The binder covered a helical face of mixed nonpolar and charged residues, the loops beside it and a phenylalanine-rich patch on its target, a PepSY domain-containing protein from a Chloroflexota bacterium. It was a 93-residue minibinder with two helices joined by a loop.

Target sequence: MLTVDEARNVAEVFLQDKYYNSKIHFLNNRLITRNNAQIYELHGAMNMRSHGVFDRFIIDKAANKYLFRIEIDAKEGYVVNYELT

Starting binder: NSAFAGLTREEILELLRELEEYRRENREQYQKRMERLRAMLQRAAPHPPPYKFGGYTPEELEARIEEFRRRFERNMRELERIREELLRRFAAQ

In silico complex, binder last:
């Protein structure tokens, strides 16, 4: 069984694999049961810096911000589902 | 490169400050991400094939670690080239 910290690790690696240079902030979590399986439901925020900030001449501190919900299997740690908004 | 043409001394100094901050943040984030990948590798590595942790085999985690290292090093070299150009333009004024 994963600890909540291990579930956060998996989630962060998953999101970074899809969104390079993302900065992940976890806000809350809960352990739920679905179809006799335990799942960590993780909520947080993801900030991505534009690569264009350093392409030419201007460092842009504005970042695209997304909220995420990601479900991690508590036994083996694979991603069951995720959503960005 | 003329991407920085027309900047005042004050604008160059501000960009250098922001570049320094971005470089520091990038390094901190890199270190944290590497720590997490290595922790996952430590969790997965003692198991016989074809074990996966978090959807990755040990071999896949090792490949991700190496790829992430290469991306980080490339980014840091690009930031250093930008810093050198800004310093050159500052000195020319």
């Amino acid at each position: 069984m994963l600890t909540v910290d291990e579930a956060r690790n998996v989630a962060e690696v998953f999101l970074q694999d899809k969104y390079y240079n993302s900065k992940i902030h976890f806000l809350n979590n809960r352990l739920i049961t679905r179809n006799n399986a335990q799942i960590y439901e993780l909520h947080g925020a993801m900030n991505m810096r534009s690569h264009g900030v350093f392409d030419r001449f201007i460092i842009d501190k504005a970042a695209n911000k997304y909220l995420f919900r990601i479900e991690i299997d508590a036994k083996e740690g694979y991603v069951v589902n995720y959503e960005l908004t | 490169n003329s991407a920085f043409a027309g900047l005042t001394r004050e604008e160059i100094l501000e960009l250098l400050r922001e570049l320094e901050e971005y470089r520091r943040e990038n390094r901190e984030q890199y270190q944290k991400r590497m720590e997490r990948l290595r922790a996952m590798l430590q969790r997965a590595a003692p198991h016989p094939p074809p074990y996966k942790f978090g959807g990755y085999t040990p071999e896949e985690l090792e490949a991700r670690i190496e790829e992430f290292r290469r991306r980080f090093e490339r980014n840091m070299r690009e930031l250093e080239r930008i810093r050198e150009e800004l310093l050159r333009r500052f000195a020319a004024q």

All structures and binding effects here were model predictions, and experiments might show otherwise. Residues belong to the binder unless marked as the target's.

## Mutant 1

R33->A + R36->A + R64->Y replaced three helical arginines: R33 hydrogen-bonded to target Q16, while R36 and R64 formed salt bridges with target E12 and D17. Predicted binding was far weaker than that of the starting design, which remained the current lead. No reliable pose emerged; losing several polar links together may have been too costly.

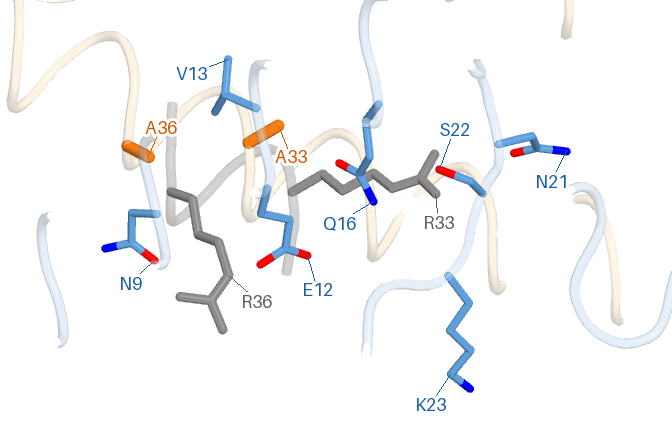
R33->A + R36->A near target N9, E12, V13 and Q16, with old side chains gray, new ones orange and target residues blue. In every panel, a dashed line is a polar contact in that particular model; the text follows the consensus of the predictions, so the two can differ.

## Mutant 2

F53->R changed a loop residue that rested on target L2 and V10. The computed call was binding greatly weakened relative to the current lead. The complex could not be placed with confidence, plausibly because charged arginine suited this nonpolar spot poorly.

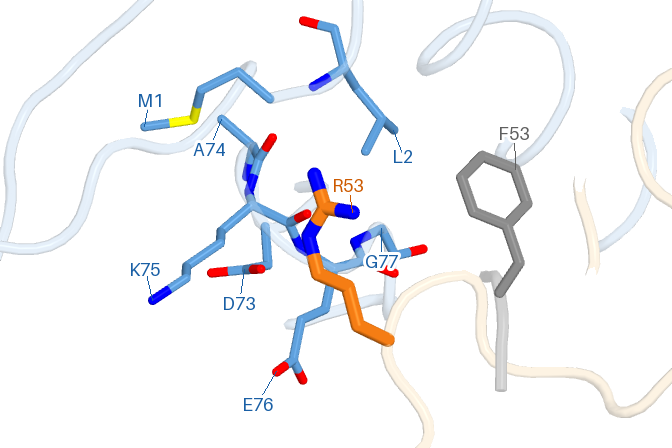
F53->R overlaid on the earlier design's pose, near target M1, L2 and E76.

## Mutant 3

N75->D put an acid in helix 2, where asparagine hydrogen-bonded to target Y20. Per the model, binding moved upward, and this mutant became the current lead. D75 only grazed target Y20, so the contacts did not explain the gain.

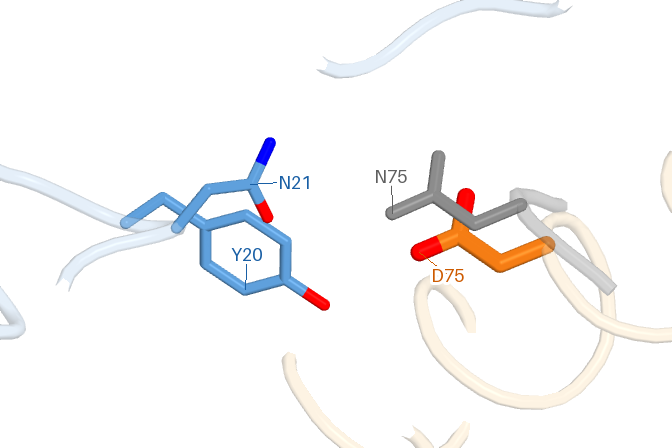
N75->D beside target Y20 and N21.

## Mutant 4

E14->Q + L37->A + A39->F + M40->P altered helix 1. L37 lay against target V13, M40 covered target V10 and V13, A39 brushed target N9, and E14 had no lasting contact. With these mutations, binding was expected to be far poorer. No dependable pose formed. Lost nonpolar cover and a helix-breaking proline were both plausible causes.

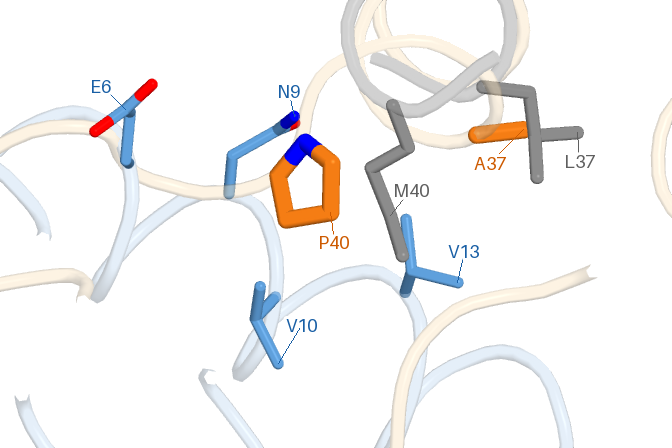
M40->P + L37->A overlaid on the earlier design's pose, near target E6, N9, V10 and V13.

## Mutant 5

L37->I + M40->S + R71->Q changed the same pair over target V10 and V13, plus a helix 2 arginine lying against target Y20. Modelled binding was much weaker than the current lead's. The pose was uncertain, but small, polar serine and branched isoleucine may have covered the valines badly.

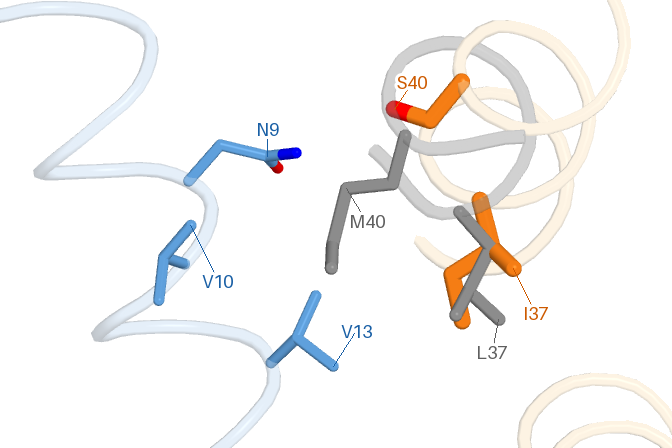
M40->S + L37->I with target N9, V10 and V13.

## Mutant 6

A3->H + E25->V + G54->P + E78->A spanned the binder. Near the N-terminus, A3 touched target F54 and I58, and loop residue G54 shared a backbone hydrogen bond with target E76. In the helices, E25 skimmed target R49 and E78 had no regular partner. The prediction was sharply weakened binding, with no trustworthy pose. Proline lacks an amide hydrogen and restricts the backbone, so it may have disrupted the loop's bond.

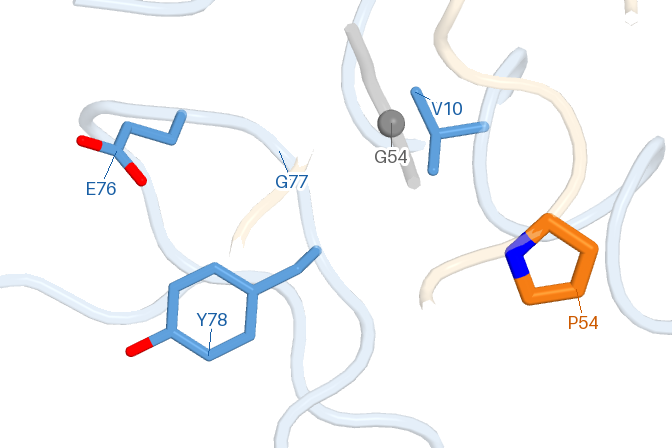
G54->P overlaid on the earlier design's pose, near target V10, E76, G77 and Y78.

## Mutant 7

A3->K + E14->Y + R36->H + F53->I revisited four positions. A3 met target F54 and I58, R36 lay across target N9, E12 and V13, F53 covered target L2 and V10, and E14 was unengaged. In the model, binding moved steeply downward. No clear pose remained. Losing the F53 ring was one suspect, given mutant 2, but was not isolated here.

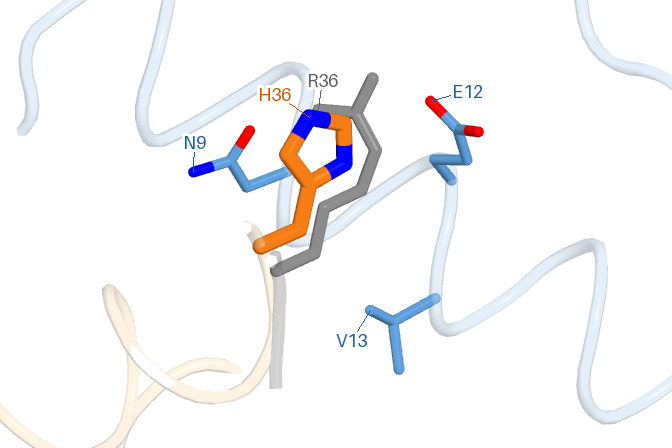
R36->H with target N9, E12 and V13.

## Mutant 8

A3->L + R36->A + F68->L replaced A3 by target F54 and I58, the arginine bridging to target E12, and a helix 2 ring against target Y20. Binding was predicted to be comparable, and the current lead stayed. A36 still touched target N9, L3 and L68 made no lasting contact, and R33 stopped leaning on target Y20. The R36 salt bridge therefore appeared dispensable.

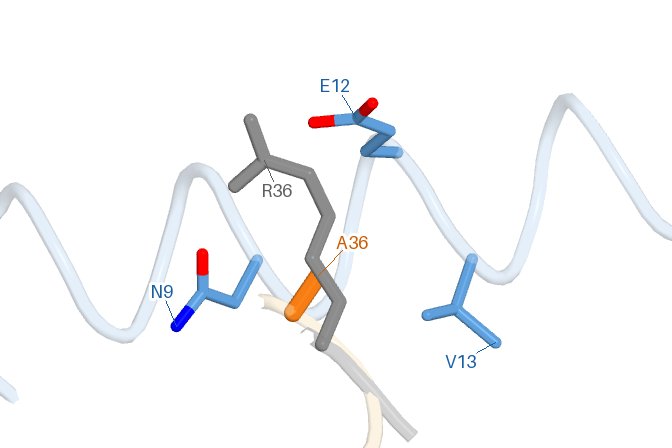
R36->A with target N9, E12 and V13.

## Mutant 9

L19->A + N26->I + R64->L involved both helices. L19 touched target F57, N26 had no stable partner, and R64 paired with target D17. Computed binding was stronger, making this the current lead. A19 retained its contact, I26 grazed target V53, and L64 rested against target D17. D75 gained contact with target V53 and a hydrogen bond to target Y20, while E78 bonded to the backbone of target F54. Helix 2 may have seated better, though no single mutation could be credited.

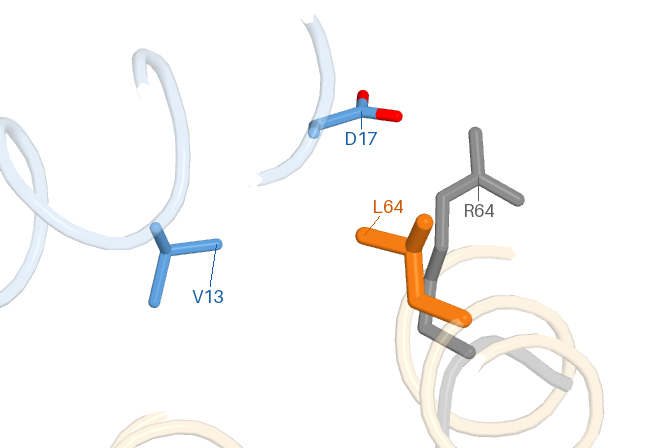
R64->L beside target V13 and D17.

## Mutant 10

Q29->T shortened a helix 1 side chain that hydrogen-bonded to the backbone of target S22. The model called binding essentially unchanged, and the mutation was not kept. T29 made no persistent contact, suggesting that the bond contributed little.

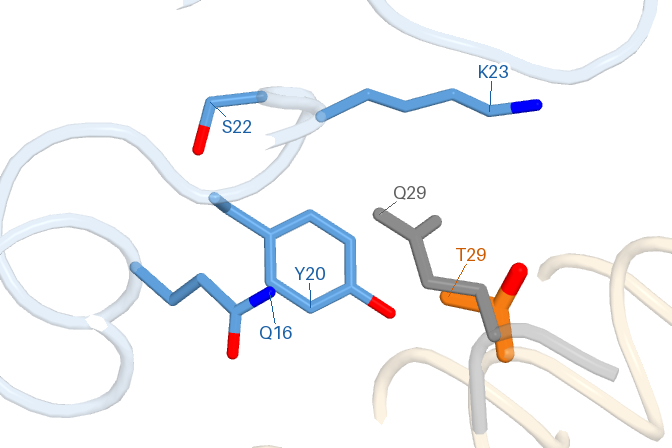
Q29->T near target Q16, Y20, S22 and K23.

## Mutant 11

R43->Q + D75->Q + L79->E changed a helix 1 salt bridge to target E6 and two helix 2 residues: D75 met target Y20 and V53, and L79 met target V53 and F57. Predicted binding moved downward. Q43 scarcely reached target E6, Q75 hydrogen-bonded to target Y20 and N21, and E79 disengaged. L15 shifted to target V53 and R56, and both it and A19 left target F57. A charge beside the nonpolar patch, the lost bridge or the longer residue at 75 could each have contributed.

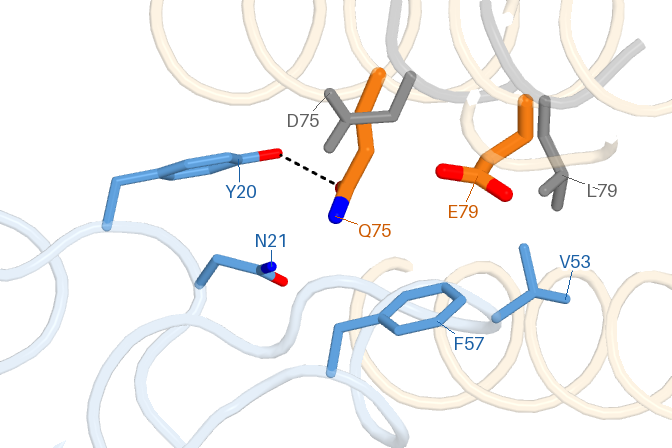
D75->Q + L79->E with target Y20, N21, V53 and F57.

## Mutant 12

M40->S alone changed the helix 1 residue covering target V10 and V13. With it, binding was expected to be poorer than the current lead's. S40 hydrogen-bonded to target N9, Y56 gained contact with target D17, and D75 lost its bond to target Y20. The new polar link apparently could not replace methionine's burial of the valines.

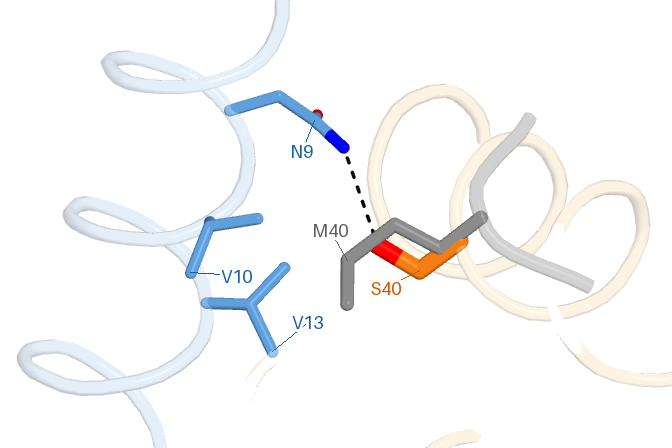
M40->S with target N9, V10 and V13.

## Mutant 13

R36->M + K52->P + G54->A + F68->G affected both helices and the loop. R36 engaged target N9, E12 and Q16; K52 brushed target E76, to which G54 bonded; and F68 lay on target Q16 and Y20. Modelled binding was far weaker, without a credible pose. Since mutant 8 tolerated other substitutions at 36 and 68, a distorted loop or a helix loosened by glycine seemed the likelier causes.

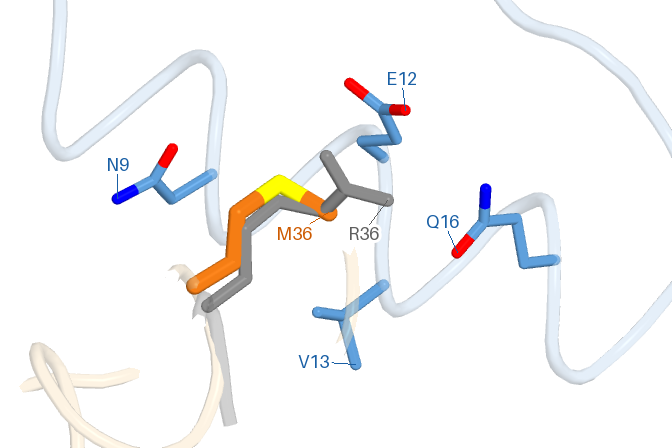
R36->M with target N9, E12, V13 and Q16.

## Mutant 14

D75->M lengthened the helix 2 residue that bonded to target Y20 and touched target V53. The computed call was weakened binding. M75 lay against target Y20, but E78 lost its contacts with target V53 and F54, and Y56 left target V13. A longer side chain here may have shifted its neighbours.

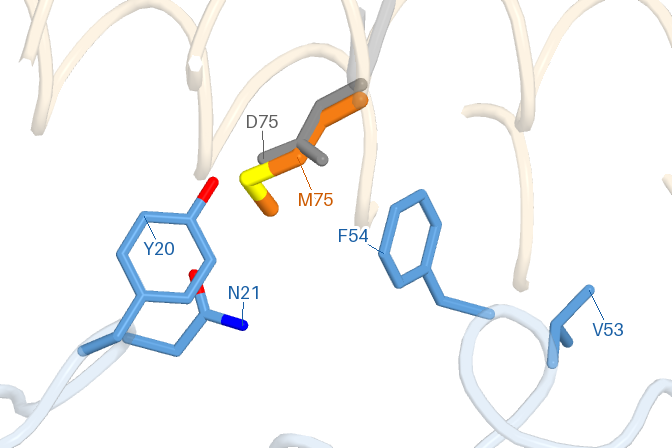
D75->M with target Y20, N21, V53 and F54.

## Mutant 15

Q29->F + L37->Q + M40->A replaced helix 1 residues that bonded to target S22 and covered target V10 and V13. Per the model, binding fell a long way. The pose was unresolved, but the result again fitted a need for sizeable nonpolar side chains over the valines.

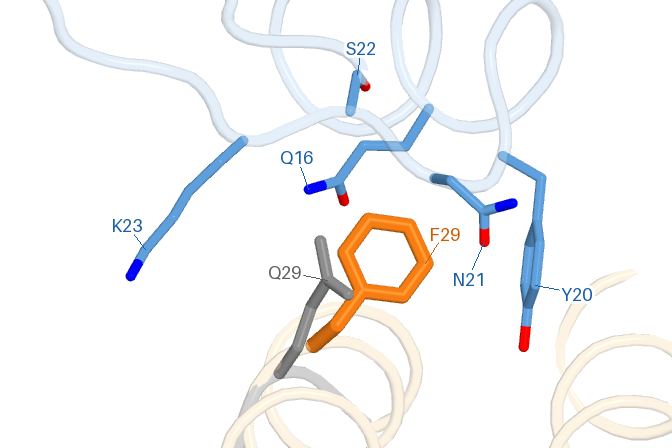
Q29->F overlaid on the earlier design's pose, near target Q16, Y20 and S22.

## Mutant 16

E18->D + Y22->L + Q29->D + R89->A fell mostly in helix 1. E18 skimmed target F57, Y22 touched target V53 and R56, and Q29 bonded to target S22; R89, in helix 2, had no regular contact. Binding was predicted to be better, and this became the current lead. L22 settled against target F57, while D18 and D29 only grazed target F57 and Q16, respectively. R36 regained target V13, though the hydrogen bonds from R33 to target Q16 and D75 to target Y20 disappeared. Leucine may have suited the aromatic patch, but its effect was not isolated.

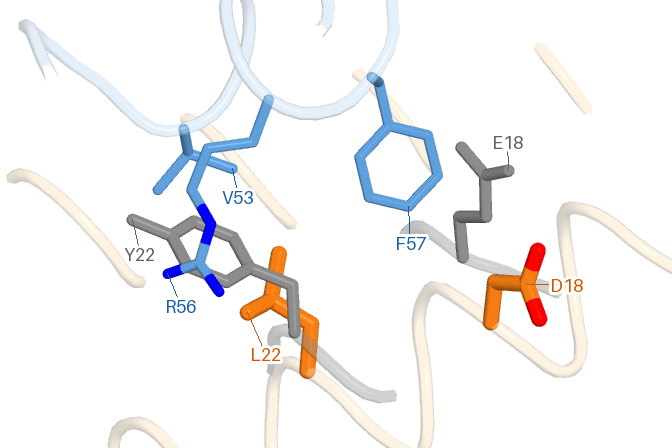
Y22->L + E18->D with target V53, R56 and F57.

## Mutant 17

R71->Q removed a helix 2 charge lying against target Y20. Computed binding was on par with that of the current lead, which was retained. Q71 kept the contact, which apparently did not depend on charge.

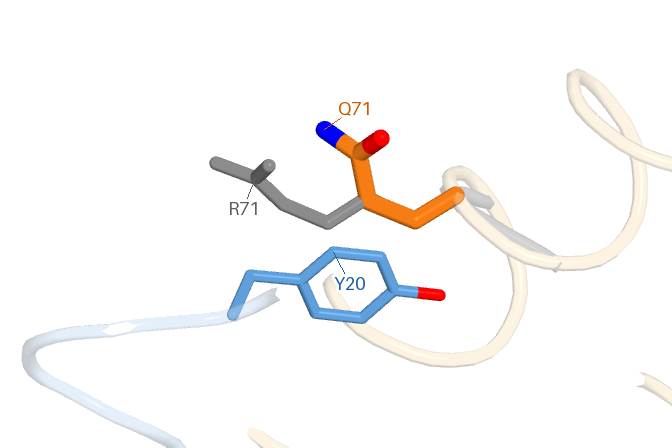
R71->Q beside target Y20.

## Mutant 18

M40->S + E60->Q + R88->E changed the methionine over target V10 and V13 and two helix 2 residues without lasting contacts. The model called binding greatly weakened. S40 again bonded to target N9, and Q60 and E88 stayed unengaged. R36 left target V13, and G54 lost its bond to target E76. Uncovering the valines probably contributed, although the drop exceeded that in mutant 12.

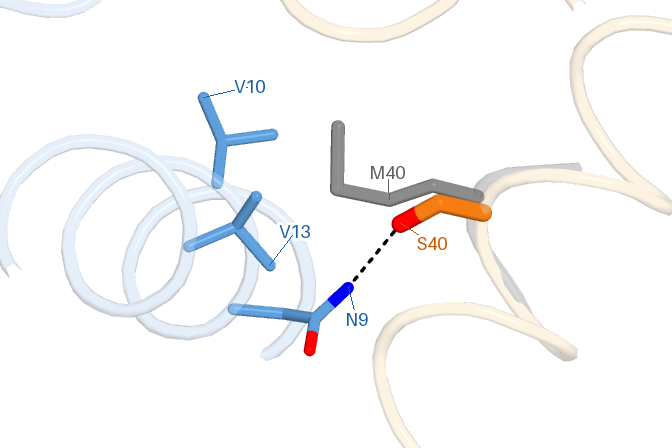
M40->S near target N9, V10 and V13.

## The final design

Mutant 16 was best overall, with predicted binding far better than the start's and a confidently modelled interface. It carried E18->D + L19->A + Y22->L + N26->I + Q29->D + R64->L + N75->D + R89->A.

Final sequence: NSAFAGLTREEILELLRDAEELRREIREDYQKRMERLRAMLQRAAPHPPPYKFGGYTPEELEALIEEFRRRFERDMRELERIREELLRAFAAQ

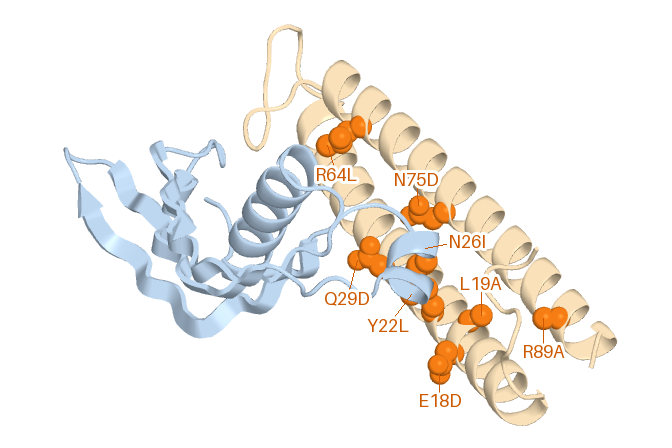
The final complex, with the target pale blue, the binder pale orange and side chains differing from the start as orange spheres.

## What the target wanted

The predictions favored substantial nonpolar side chains over target L2, V10 and V13: M40 and F53, each tested alone, and probably L37. They also appeared to favor glycine at 54, bonding to the backbone of target E76. Target V53, F54 and F57 took nonpolar cover from L15, A19, L22, L79, I82 and L86, and a short aspartate did best at 75. R33 and R43 offered polar links to target Y20 and E6, though neither was tested alone.

The hydrogen bond at 29, the salt bridges at 36 and 64 and the charge at 71 looked expendable. The predictions argued against serine at 40, arginine at 53 and methionine at 75 and, from combined mutations only, against prolines in helix 1 or the connecting loop and a charge at 79.